# Reading a minibinder's interface with a 4Fe-4S protein

The target is a 4Fe-4S dicluster domain-containing protein from Eubacteriales, and the binder is a 94-residue minibinder.

Target sequence: MSANKTHPWTILLECRQQIPCDPCTTACKTGAITMEHLTDCPTFHPEKCVGCKLCVAACPGQAIFFQVPDAGDGQATVTFPYEYLPLPVVGQEVSAVDAFGQPVCAAVVDAVEQRPAFDRTALVTLRFPAEYREQVRFLKRLTREVG

Starting design: HRITVLLDELARAAERVEVRPEQRPLLRAAVERIQGMFEKALRRGPPGENPNRYRKIVEFSRALLRRLPLPRPALRELERALDPIEREVAARTA

Here is the predicted structure of the unmutated complex.
Amino acid sequence: MSANKTHPWTILLECRQQIPCDPCTTACKTGAITMEHLTDCPTFHPEKCVGCKLCVAACPGQAIFFQVPDAGDGQATVTFPYEYLPLPVVGQEVSAVDAFGQPVCAAVVDAVEQRPAFDRTALVTLRFPAEYREQVRFLKRLTREVG
Amino acid sequence: HRITVLLDELARAAERVEVRPEQRPLLRAAVERIQGMFEKALRRGPPGENPNRYRKIVEFSRALLRRLPLPRPALRELERALDPIEREVAARTA
């Protein structure tokens, strides 16, 4: 099948437990995230995704990420919820961490998005070296020590 | 830590409620998911420093339990066990 992606991004669905959970499928307006039964792991259909990031904001476990795996110049980006104040600012250098909070690499804040559709959830995008795209999932809270 | 104590009380309530045998594993998985989300949030900071996160977890937890095919008395008991957690989150974010 064609490797012609309609877009440079993907959605990472990192919720692996088979439990009753559907906020991502409910938030998705195009059918890009589906599950056959409430206890299934969700399935991502990239051809239907329009990049709205509603699923990222909606996941109560913060297990969904918007990723650009190849953003040029050996870089990648990832977008995740960040709900601590103060929010980072675009251009700020931060410490990127993995899903468990362990340090990974330095990163630069590429975007901070706040929209009514995100239900008071701010989404932060980090830009970082692409070699770390399998690890980077969040930023270290600005007031925490480097671990 | 108070939220952790209240989560233990939710888990105990989940083991006490009368459900059909086929519902038991589903209820346990749901409670483990709820515990996991709160524990993940607590590792990143207390409710006062992340109030929207905790509110969304409470809302999700209630919705999750309501979607399970549970007898109504079991659901009522589980929602009663959630109520103090919701109050603690609200008190910490005021």

The binder's second helix lies along target I19, P60, G61 and Y84, and the following loop reaches target E83 and R141. Its third helix runs from target D119 and R120, across P60, to P20 and D22. All structures and binding outcomes here come from a model's calculations, not from measurement.

## 1. F60->I

Binder F60, in the third helix, rests against target C21, P23 and P60. With isoleucine there, the design is predicted to bind more weakly than the start. The model cannot place the binder reliably, perhaps because a short, branched side chain covers the prolines less well than a flat ring.

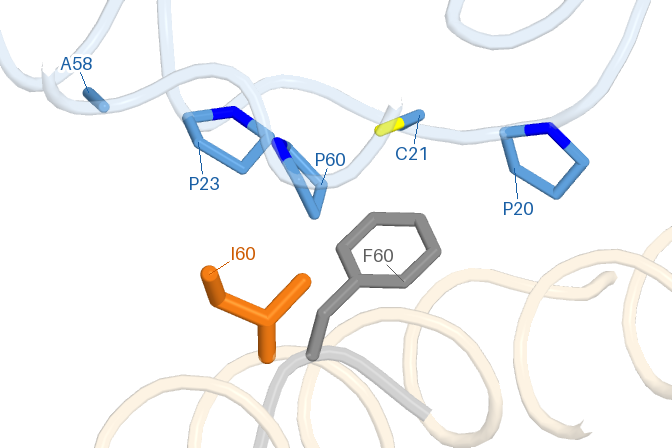
F60->I near target C21, P23 and P60, with the old side chain gray, the new one orange and target residues blue. Throughout, dashed lines are the polar contacts of just the one model drawn; some don't hold up in repeat predictions, and the text doesn't count them.

## 2. R55->H

In the third helix, R55 forms a salt bridge and backbone hydrogen bond with target D119, while pressing against the like-charged R120. Histidine leaves predicted binding about the same and is not kept. It only grazes R120, and binder E59 pairs with that arginine, so gains and losses may cancel.

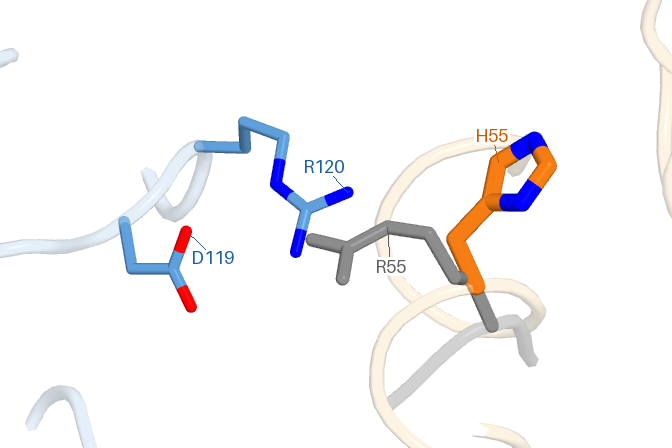
R55->H beside target D119 and R120.

## 3. K56->N

Neighboring K56 hydrogen-bonds to target T121 and the backbone of A57. Asparagine is computed to be unfavorable. No dependable complex emerges, suggesting that the position needs lysine's reach, its charge, or both.

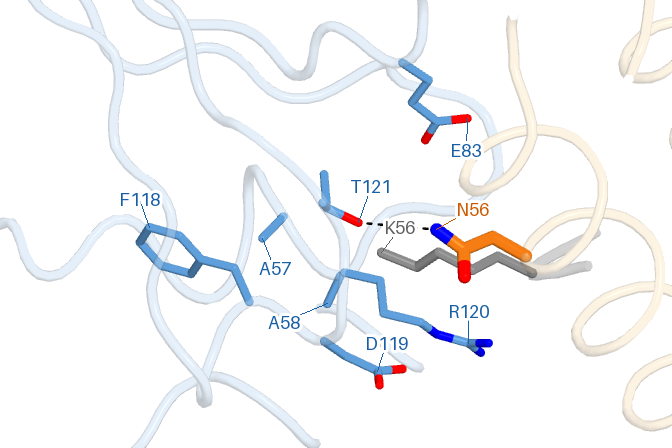
K56->N near target A57, E83, D119 and T121.

## 4. K56->D

The same lysine, with its bonds to target A57 and T121, now becomes aspartate. This design is inferior by the score, and its placement is also uncertain. Both replacements are short and lack a positive charge, and aspartate may additionally be repelled by target E83 and D119.

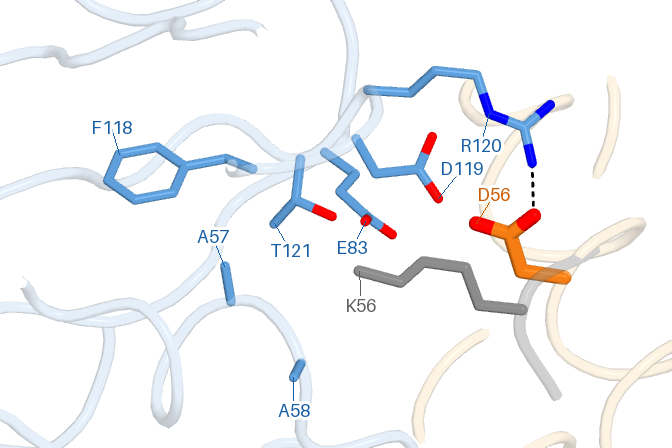
K56->D near target A57, E83, D119 and T121.

## 5. R53->K

R53, also in the third helix, lies against target P60 and Q62 and hydrogen-bonds to the P60 backbone. Lysine is predicted to impair binding, leaving no trustworthy pose. Since the charge is preserved, arginine's broad tip, with its several hydrogen-bond donors, is probably what is missed.

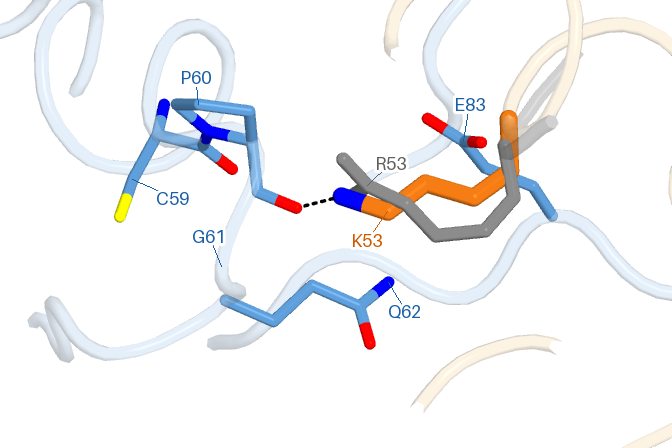
R53->K near target C59, P60, Q62 and E83.

## 6. N50->M

The binder's loop residue N50 touches target E83 and Y84, hydrogen-bonding to the latter. Methionine makes no appreciable difference to the score, so asparagine stays. M50 still leans on Y84, and its nonpolar contact may make up for the lost hydrogen bond.

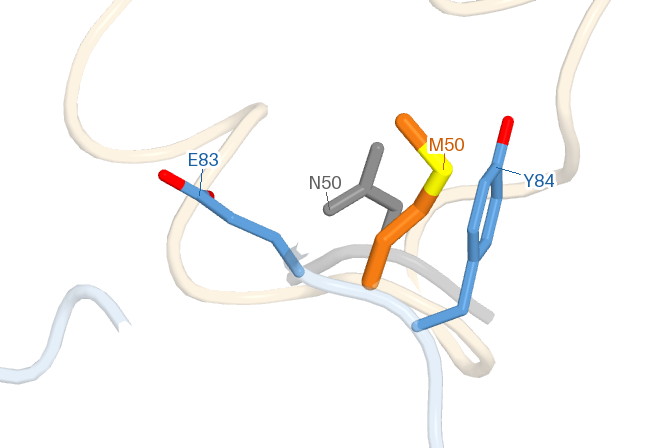
N50->M beside target E83 and Y84.

## 7. K40->G and F60->M

K40, in the second helix, hydrogen-bonds to the backbone of target G61, while F60 covers target C21, P23 and P60. Together the replacements are computed to be unfavorable, with no well-defined binding arrangement. Glycine removes a side-chain donor and methionine removes a ring, but this design cannot separate their effects.

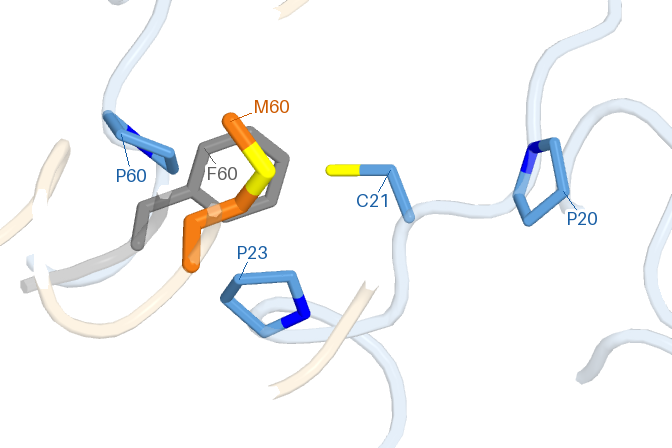
F60->M near target P20, C21, P23 and P60.

## 8. F60->M

Here only the ring over target C21, P23 and P60 is replaced. The design is predicted to bind more weakly, and again cannot be placed with confidence. Methionine alone is enough to unsettle the complex, leaving the effect of K40->G unknown. As with isoleucine, being hydrophobic appears insufficient.

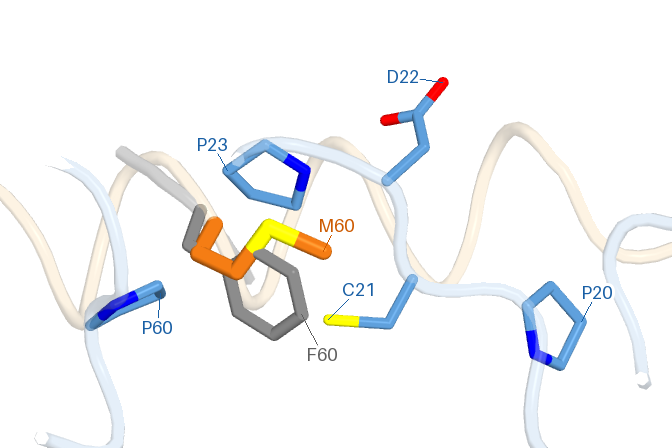
F60->M near target C21, D22, P23 and P60.

## 9. R33->K

R33, in the second helix, lies against target I19. With lysine, the design is predicted to bind much more tightly and becomes the best design so far.

K33 touches both Q17 and I19. Elsewhere, binder R53 gains a salt bridge with target E83 and binder K40 bonds to the target's Q62 backbone. Binder K56 switches from the target's A57 backbone to that of F118, and binder R55 loses some contacts. The slimmer lysine may let the whole binder settle more favorably.

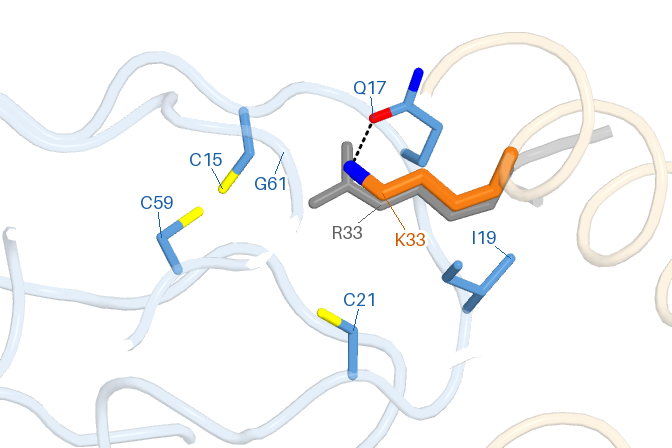
R33->K near target C15, Q17, I19 and C21.

## 10. R44->L

In the best design so far, R44 of the second helix rests on target Y84 and F138, bonds to Q62, and makes a backbone bond to R141. Leucine is predicted to improve binding and is carried forward with K33.

L44 gives up those hydrogen bonds but retains both aromatic partners, which plausibly suit a nonpolar side chain. Binder K40, A41 and R43 gain contacts with target F138, Y84 and F100, respectively, although a few hydrogen bonds disappear elsewhere.

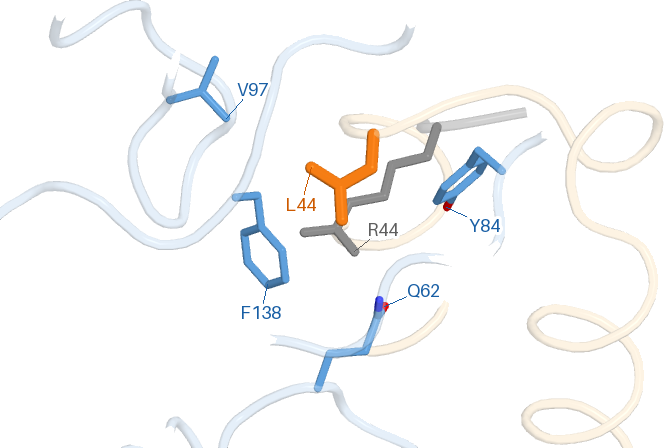
R44->L near target Q62, Y84 and F138.

## 11. A30->K

A30, earlier in the second helix, just brushes target I19. Lysine is far inferior by the score. It only skims I19 and P20, while binder L64 loses its contact with both, and binder E49 loses a backbone bond to target L85. The longer side chain may disturb how the helices sit.

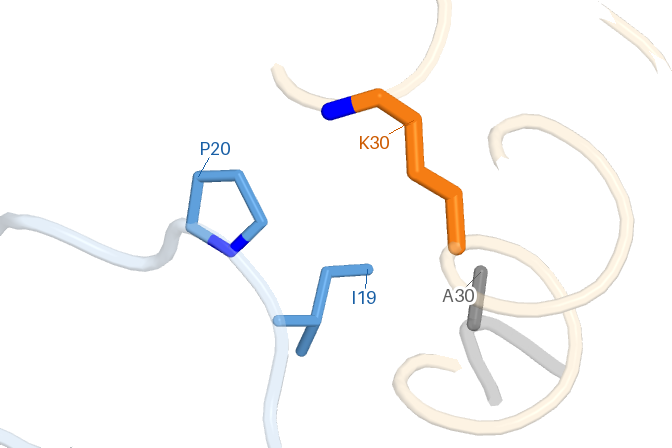
A30->K beside target I19 and P20.

## 12. A30->L and P46->R

A30 is again replaced at the edge of target I19, along with the loop's P46, which rests on target R141. The pair is predicted to impair binding. L30 finds no lasting partner, and R46 puts a positive charge beside R141. Either bulk at position 30 or charge repulsion could be responsible.

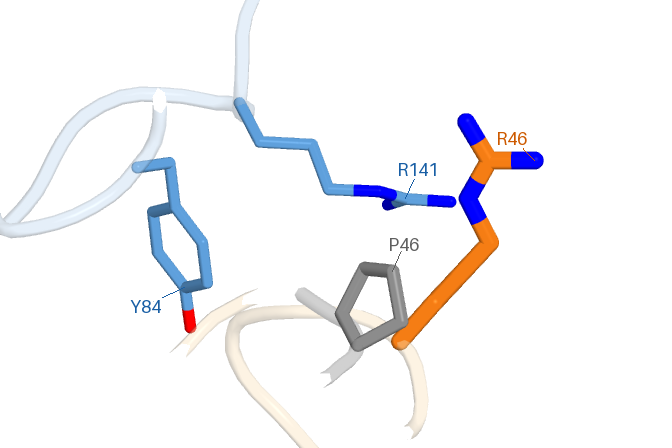
P46->R beside target Y84 and R141.

## 13. L44->V and R53->K

L44 sits against target Y84 and F138. R53 now bonds to the target's C59 and P60 backbone, touches Q62 and pairs with E83. Replacing both is computed to be strongly unfavorable, and the model finds no convincing pose. R53->K already had that effect on the starting design's pose, so valine cannot be judged separately.

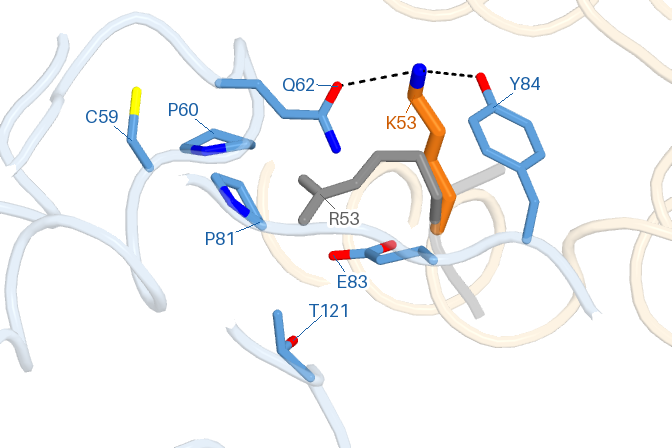
R53->K near target C59, P60, Q62 and E83.

## 14. L26->M and N52->H

L26, in the second helix, lightly touches target Q18, I19 and P20. N52, in the third, hydrogen-bonds to target E83 and the backbone of R120. The double replacement is predicted to bind more tightly, and both changes join the best design so far.

M26 reaches target T39, while H52 lies against E83 and R120 and bonds to the D119 backbone. Binder K56 regains its bond to target A57. Methionine's reach and histidine's flat, polar ring could each help, but neither is tested alone.

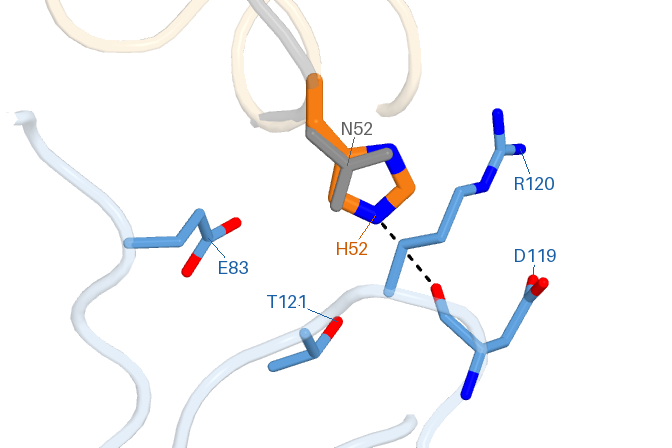
N52->H among target E83, D119, R120 and T121.

## 15. R53->I and F60->Y

R53 engages target C59, P60, Q62 and E83, and F60 covers target C21, P23 and P60. This combination is predicted to bind much more weakly.

Y60 preserves the ring's contacts and adds a bond to the target's P20 backbone. I53 still touches Q62 and E83, but lacks the salt bridge and the bonds to C59 and P60. Losing arginine is the likelier cause, though tyrosine may contribute.

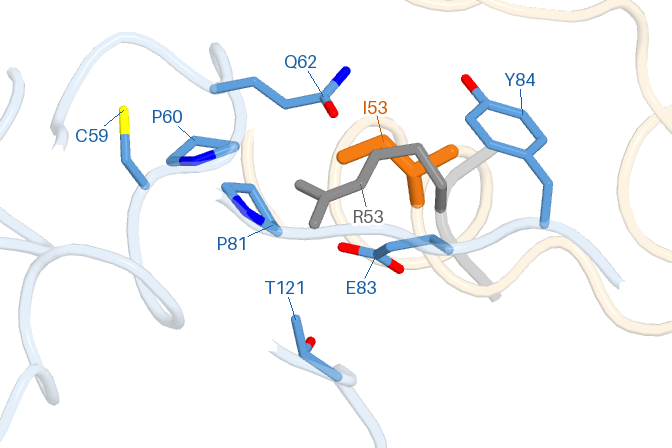
R53->I near target C59, P60, Q62 and E83.

## 16. A41->E

A41, in the second helix, hydrogen-bonds through its backbone to target Y84. Glutamate is computed to be highly unfavorable. Its side chain bonds to Y84, but the binder loses three contacts: L44 with target Y84, K40 with target F138, and E49 with target L85. A larger, charged residue probably crowds this aromatic patch.

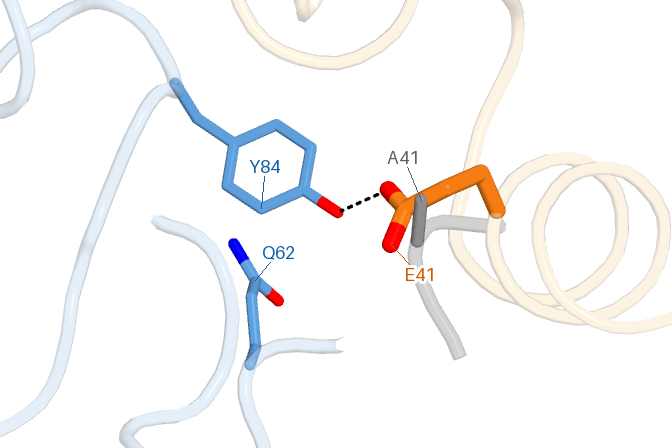
A41->E beside target Q62 and Y84.

## What this target wants

The best design overall is design 14, carrying L26->M, R33->K, R44->L and N52->H. It is far superior to the start by the score, and its interface is modelled with confidence.

Final design: HRITVLLDELARAAERVEVRPEQRPMLRAAVEKIQGMFEKALRLGPPGENPHRYRKIVEFSRALLRRLPLPRPALRELERALDPIEREVAARTA

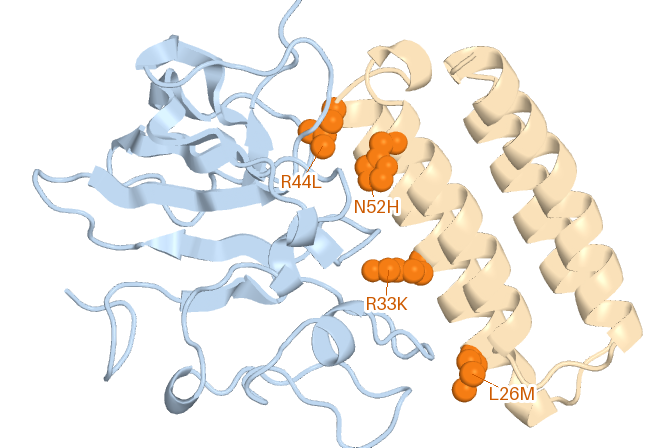
The final complex, with the target pale blue, the binder pale orange and side chains that differ from the start as orange spheres.

The predictions favor phenylalanine at binder position 60 over the target's C21, P23 and P60, arginine at 53 for the target's C59 and P60 backbone and E83, and a long, positive lysine at 56 near target A57. Along the second helix, they favor lysine at 33 beside target Q17 and I19, and leucine at 44 against target Y84 and F138. M26 and H52 are supported only as a pair, while binder positions 50 and 55 each tolerate the one alternative tried.

They argue against enlarging the binder's alanines at 30 and 41, shortening K56, replacing R53, or trading the ring at 60 for an aliphatic chain. More tentatively, they discourage a positive charge at 46, next to target R141.